Interviewer: The target is a BTB_2 domain-containing protein from Strongyloidea.

Target sequence: MSVVMLLIGAGDTVLKLNIGGMSFRIRMTSLFSRTEGERLVCLAQLDHDRRVNASDAFLMDSEEYYFERSSFLFDAIFKYYATGQLHRPLDICPQEFANELTFWKIPDKVMSSCCWRGYNQL

Starting minibinder: SDEREAVRLVREIYKLMFELAEAIDEGAPPEVLEELVERLEEAFEEYKKYSTNKDLIEQLEKKIKTLKAHAEEAEEQAEAAAQ

Predicted complex (target, then binder):
Amino acid sequence: MSVVMLLIGAGDTVLKLNIGGMSFRIRMTSLFSRTEGERLVCLAQLDHDRRVNASDAFLMDSEEYYFERSSFLFDAIFKYYATGQLHRPLDICPQEFANELTFWKIPDKVMSSCCWRGYNQL
Amino acid sequence: SDEREAVRLVREIYKLMFELAEAIDEGAPPEVLEELVERLEEAFEEYKKYSTNKDLIEQLEKKIKTLKAHAEEAEEQAEAAAQ
Repeated sequence: MSVVMLLIGAGDTVLKLNIGGMSFRIRMTSLFSRTEGERLVCLAQLDHDRRVNASDAFLMDSEEYYFERSSFLFDAIFKYYATGQLHRPLDICPQEFANELTFWKIPDKVMSSCCWRGYNQL
Repeated sequence: SDEREAVRLVREIYKLMFELAEAIDEGAPPEVLEELVERLEEAFEEYKKYSTNKDLIEQLEKKIKTLKAHAEEAEEQAEAAAQ
């Protein structure tokens, strides 16, 4: 087994989130390996009490940090952490997605080139 | 701020951990492995000065210890092959 594979899997914990009613779990390795997305990276770095103060609520039963934001739009952000690639969802208002990127502190420049090209030229 | 430094350092630690893991898997020379271990340990010691997250510190310490053990094994194998 490669040492890289051991690093990715062994002993990794997750940041437990609830975004608009949907549960997301993001591995610490995924969070800290990305160069952008400061809100969640900062949240993951904080201890519990500070995390509670930085979130909209803490869900005691599931131990999730809650944010009252769109779960649908957050799926793209979850995938950025999981894969390193940020893609804009189809058939949405671009401003709504831009607002979510702003909230999560992910600059536009992170978005994959396939999602820039052509959509505003119509 | 202490939070801004903690974020910078934890990202640097993860970057160095992956660089070291890849170097071990690719058979990098012992001097490269030793330099990466030294940089990783220095970043971790600095991180502990700014971080309040004891659980994350423990997780990082465990991962770094595992990586150091693999680096030492790889260095020993390289030295034996050179004899």

Designer: Every structure here is predicted, and every effect on binding is judged from computed interface scores, not measured.

Interviewer: What does E22R/T52D do to the binder?

Designer: It is far inferior by the score. E22, on helix 1, originally rests against target V4, while loop residue T52 hydrogen-bonds to target D47. The variant cannot be placed reliably, so neither swap can be singled out.

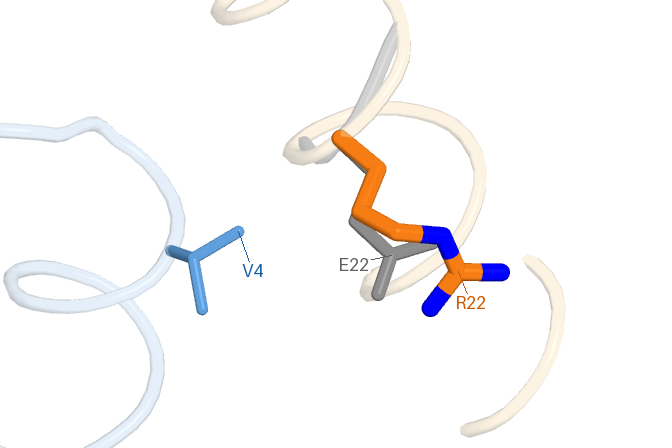
E22R near target V4, with the variant overlaid on the earlier pose, the old side chain gray, the new one orange and the target blue. Throughout, dashed lines are the polar contacts of just the one model drawn; only those that persist from model to model count as bonds in the text.

Interviewer: And V7M/D25S?

Designer: Far inferior to the start, with no dependable pose. On helix 1, V7 sits against target V41, C42 and Q45, and D25 hydrogen-bonds to the backbone of target V3 and V4. Methionine may crowd the first patch, or serine may fall short of the second.

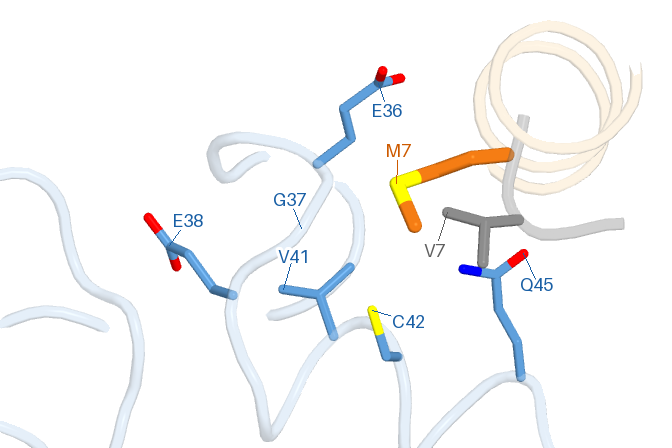
V7M beside target V41, C42 and Q45.

Interviewer: How about R11N/T52G?

Designer: By the score it is far inferior, and its placement is uncertain. R11, on helix 1, forms a salt bridge with target E38 and hydrogen-bonds to the backbone of target R34 and E36. Asparagine lacks that charge and reach, while glycine removes T52's hydroxyl. Either could matter.

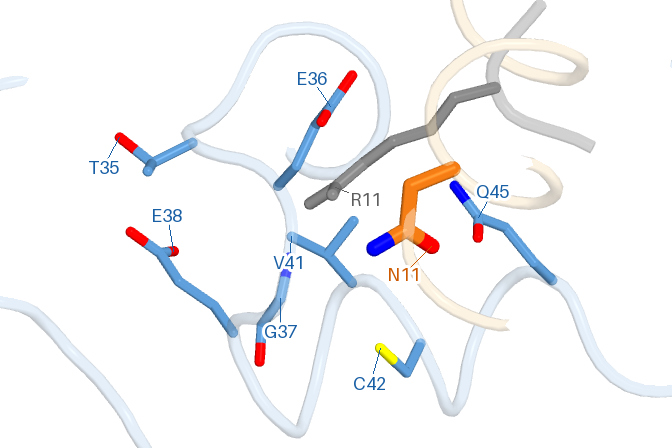
R11N near target T35, E36, E38 and V41.

Interviewer: What comes of M17W/E22V?

Designer: A far inferior design, without a trustworthy pose. M17 and E22, both on helix 1, touch target L7 and V4 respectively. Tryptophan may be too bulky, or valine may weaken the helix.

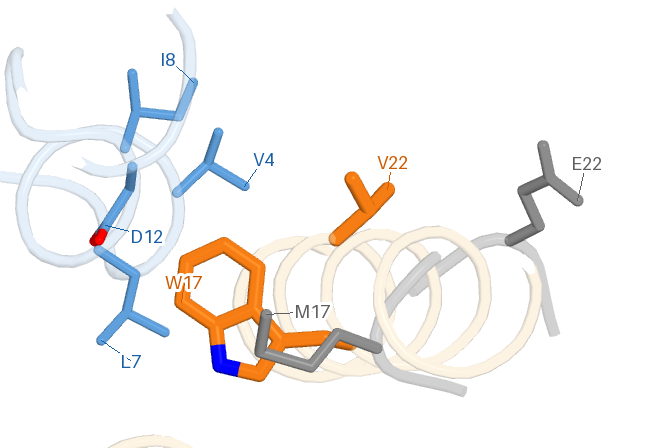
M17W/E22V with target V4, L7, I8 and D12.

Interviewer: And A6P/F18M?

Designer: That is inferior by the score. On helix 1, P6 still meets target Q45. M18 keeps target V4 and L7 but gives up I8 and T29. Binder Y14 gains target M28, while binder E3 loses target L46. Proline may disturb the helix, though its effect is not isolated.

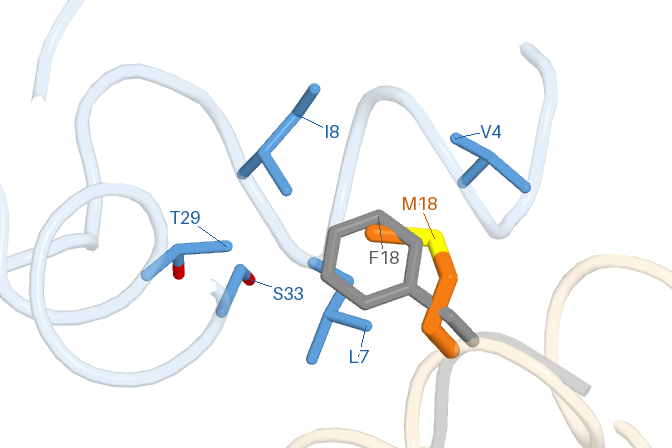
F18M among target V4, L7, I8 and T29.

Interviewer: How does V7F/L67M fare?

Designer: It is far inferior, and no reliable complex emerges. L67, on helix 3, only grazes target V3 and L7. Phenylalanine might overfill V7's place against target V41, C42 and Q45, as methionine might have.

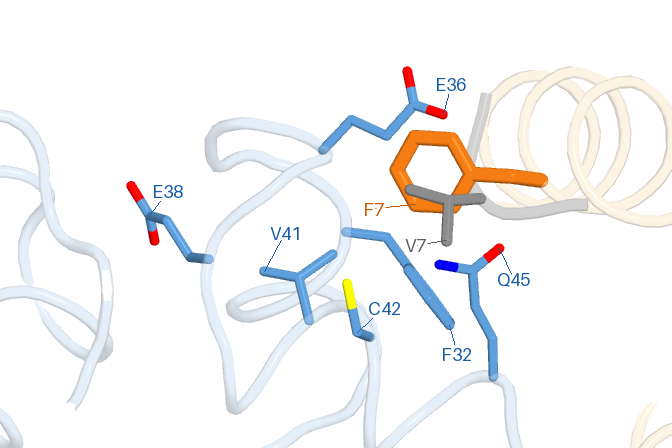
V7F near target F32, V41, C42 and Q45.

Interviewer: What about Y47F/L56Y?

Designer: The score marks it inferior. Y47, on helix 2, brushes target Q45, whereas F47 has no stable contact. On helix 3, L56 leans on target F32, but Y56 instead hydrogen-bonds to the backbone of target Q45 and touches D47. The binder shifts, its E3 gaining a salt bridge with target R50 and its V10 losing target F32. Uncovering that hydrophobic ring may outweigh the new bonds.

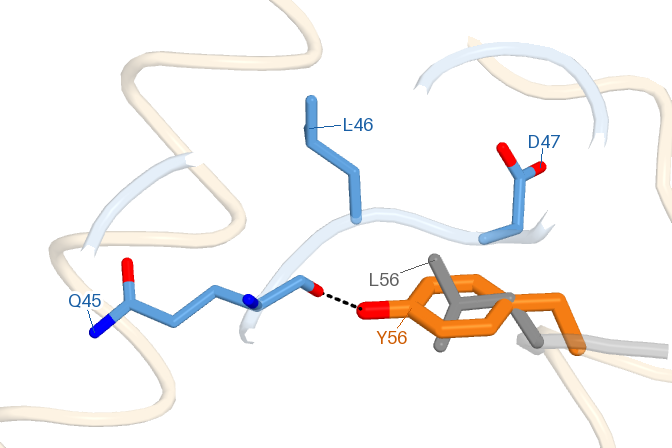
L56Y with target Q45, L46 and D47, the old binder overlaid on the new pose.

Interviewer: And A6L/F18L?

Designer: About level, so the start remains the working design. L6 touches target Q45 as alanine does, and L18 keeps target V4 and L7 while losing I8 and T29. Binder Y14 reaches target M28 and binder K63 forms a salt bridge with target D12, perhaps compensating.

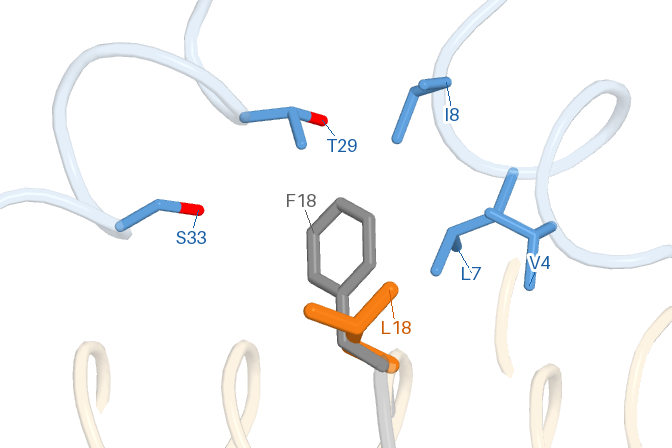
F18L beside target V4, L7, I8 and T29.

Interviewer: What happens with F18L/Q59N?

Designer: It is superior by the score and becomes the working design. L18 retains only target L7, and binder Y14 again gains target M28. On helix 3, Q59's hydrogen bond to target T13 gives way to one from N59 to the backbone of target G11. The shorter amide may suit that loop, but neither swap appears alone.

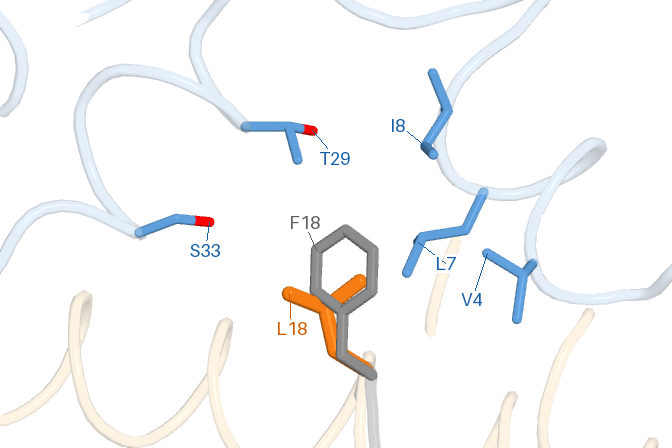
F18L with target V4, L7, I8 and T29.

Interviewer: From there, what does E3L/Y47W give?

Designer: A result inferior to the new working design. Near the start of helix 1, L3 adds target C42 to the existing L46 contact. W47 touches and hydrogen-bonds to target Q45, as Y47 now does. Binder L18 regains target V4, but loop residue N53 loses its bond to target Q45's backbone, possibly a cost of accommodating the larger ring.

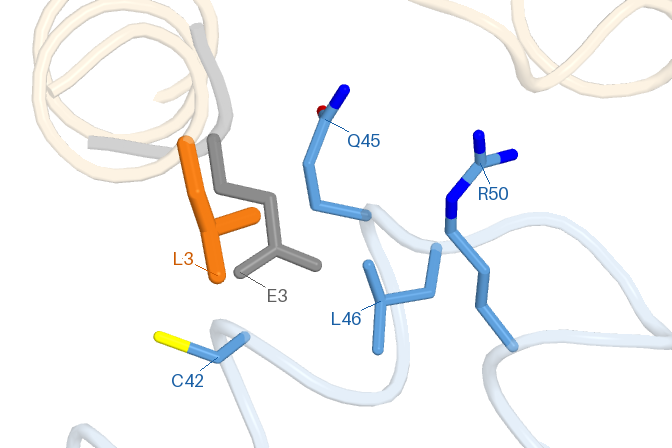
E3L near target C42, Q45, L46 and R50.

Interviewer: And D25G/N59L?

Designer: Far inferior by the score, with no credible pose. Both swaps remove side chains that hydrogen-bond to target backbone, D25 at V3 and V4, and N59 at G11. Aspartate suits the exposed amides at the start of a helix, so losing that cap may be costly.

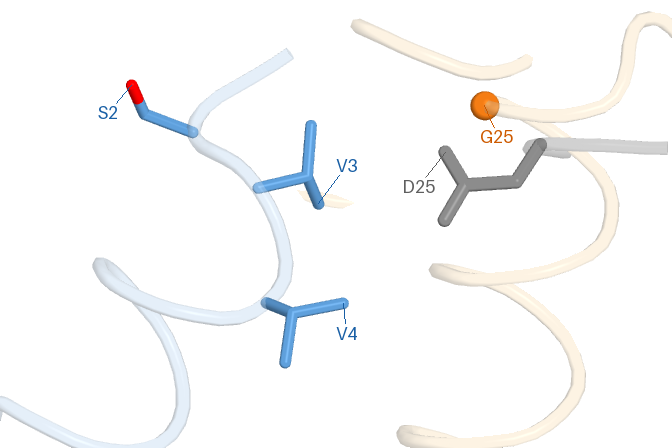
D25G beside target S2, V3 and V4.

Interviewer: Where does T52D/T66N land?

Designer: It is inferior to the working design. T52 hydrogen-bonds to target D47 and R50, whereas D52 makes only a salt bridge with R50. Position 66, on helix 3, has no lasting contact either way. Asparagine may weaken that helix, but the contacts leave the cause open.

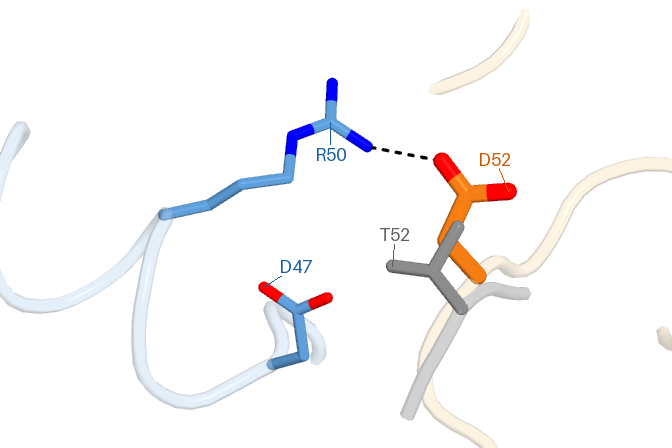
T52D with target D47 and R50.

Interviewer: What about L56F/K63E?

Designer: That pair is far inferior, and its pose is unresolved. On helix 3, L56 covers target F32, while K63 lies along target L7 and hydrogen-bonds to its backbone. Glutamate cannot donate that bond and may repel target D12. Phenylalanine may also fit poorly where leucine sits.

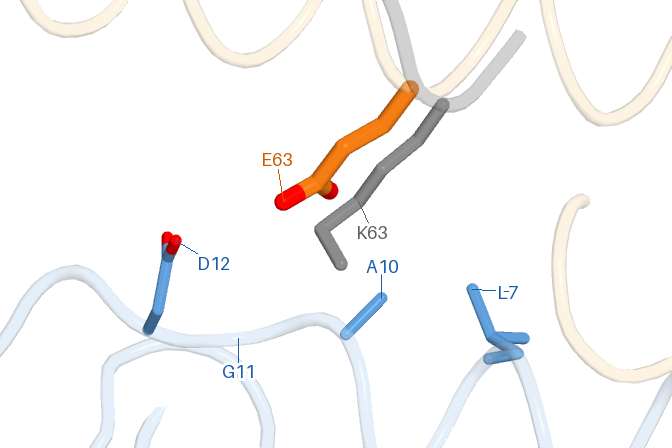
K63E near target L7, A10, G11 and D12.

Interviewer: And V7Y/A21I?

Designer: Also far inferior, with no reliable placement. V7 touches target C42, and A21, further along helix 1, nestles against target V3 and V4. Every larger residue tried at position 7 accompanies a large drop, suggesting limited room, although each comes with a second swap.

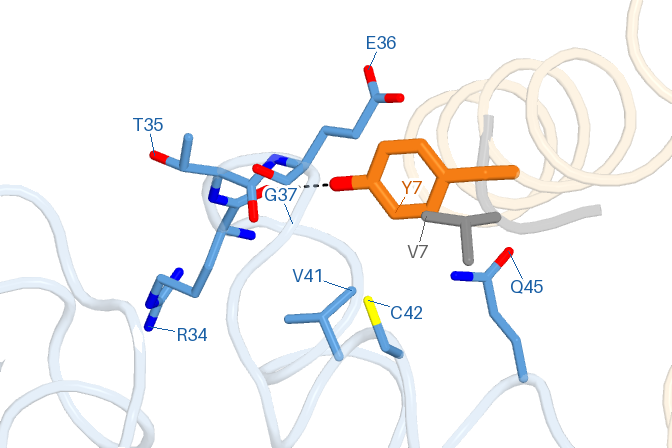
V7Y among target T35, V41, C42 and Q45.

Interviewer: How does E3L/T52D do?

Designer: By the score it is superior, and both swaps join the working design. Where E3 touches only target L46, L3 spans C42, Q45 and L46. D52 trades threonine's hydrogen bonds for a salt bridge with target R50. Binder R11 also gains target F32, and binder L56 gains target Q45. Hydrophobic cover and charge pairing plausibly help, but each swap also appears in inferior pairs, so context seems to matter.

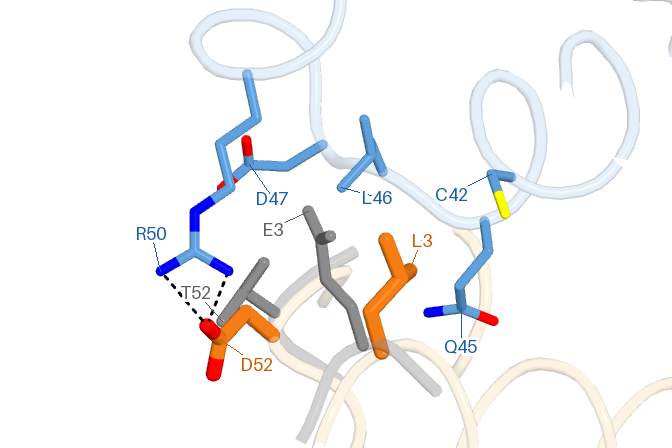
E3L/T52D with target C42, Q45, L46, D47 and R50.

Interviewer: What does E35D/E72A change?

Designer: The score is about even, and neither is kept. Binder positions 35, on helix 2, and 72, on helix 3, make no persistent target contact before or after.

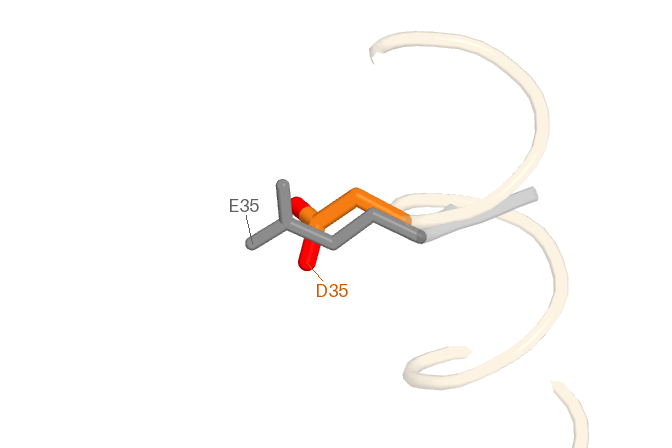
E35D, with no target residue close enough to draw.

Interviewer: And E22R/E34R?

Designer: Roughly level, leaving the working design as it is. R22 touches target V4 as glutamate does, and binder position 34, on helix 2, stays out of the interface. Binder D52 comes near the like-charged target D47. E22R and T52D coexist here, so their large drop in the first step remains unexplained.

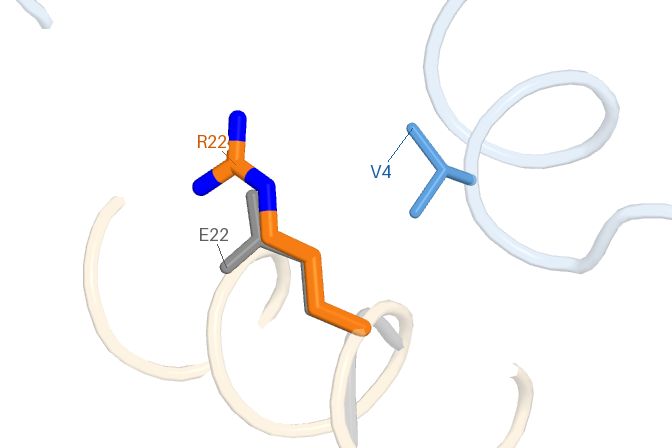
E22R beside target V4.

Interviewer: How about R11Y/A21E?

Designer: It is far inferior by the score, with no convincing pose. Tyrosine cannot reproduce R11's salt bridge with target E38 and may miss its bond to target R34's backbone. Glutamate brings charge and bulk to where A21 meets the hydrophobic target V3 and V4. Either could be responsible.

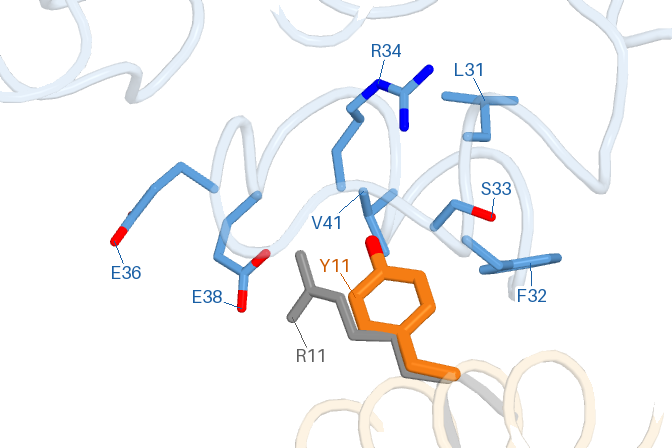
R11Y near target F32, R34, E38 and V41, with the variant overlaid on the earlier pose.

Interviewer: And E38R/D55S on the binder?

Designer: Essentially unchanged by the score, so it is not carried forward. Neither position 38, on helix 2, nor 55, on helix 3, holds a target contact in either form. Binder D52 again approaches target D47, without evident cost.

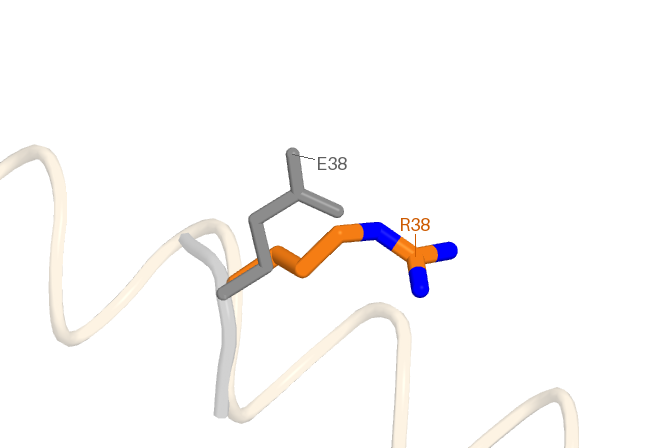
Binder E38R, with no target residue near enough to show.

Interviewer: Which design is best overall?

Designer: The one carrying E3L/F18L/T52D/Q59N. It is far superior to the start by the score, and its interface is predicted with confidence.

Final sequence: SDLREAVRLVREIYKLMLELAEAIDEGAPPEVLEELVERLEEAFEEYKKYSDNKDLIENLEKKIKTLKAHAEEAEEQAEAAAQ

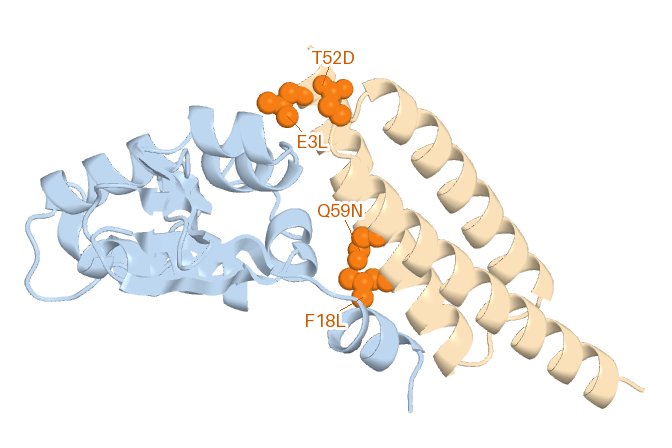
The whole final complex, with the target pale blue, the binder pale orange and the side chains changed from the start as orange spheres.

Interviewer: What does this target want from a binder?

Designer: The predictions favor a largely hydrophobic face on helix 1. Leucine at 3 and a compact valine at 7 cover the patch around target C42 and Q45. V10 and Y14 meet target F32, helped by L56 from helix 3. M17 and L18 lie on target L7, and a small A21 fits against target V3 and V4.

They also favor matched polar partners: binder R11 with target E38, D25 with the backbone of target V3 and V4, K63 with target D12 and, alongside L3, D52 with target R50. Binder Y47, S51 and N53 hydrogen-bond around target Q45. N59 arrives in a superior pair, though its bond does not persist in the final model.

They disfavor designs with bulk at 7, 17 or 21, aromatics at 56, proline at 6, or replacements for R11, D25 or K63. Since all the swaps come in pairs, each of these preferences is an inference.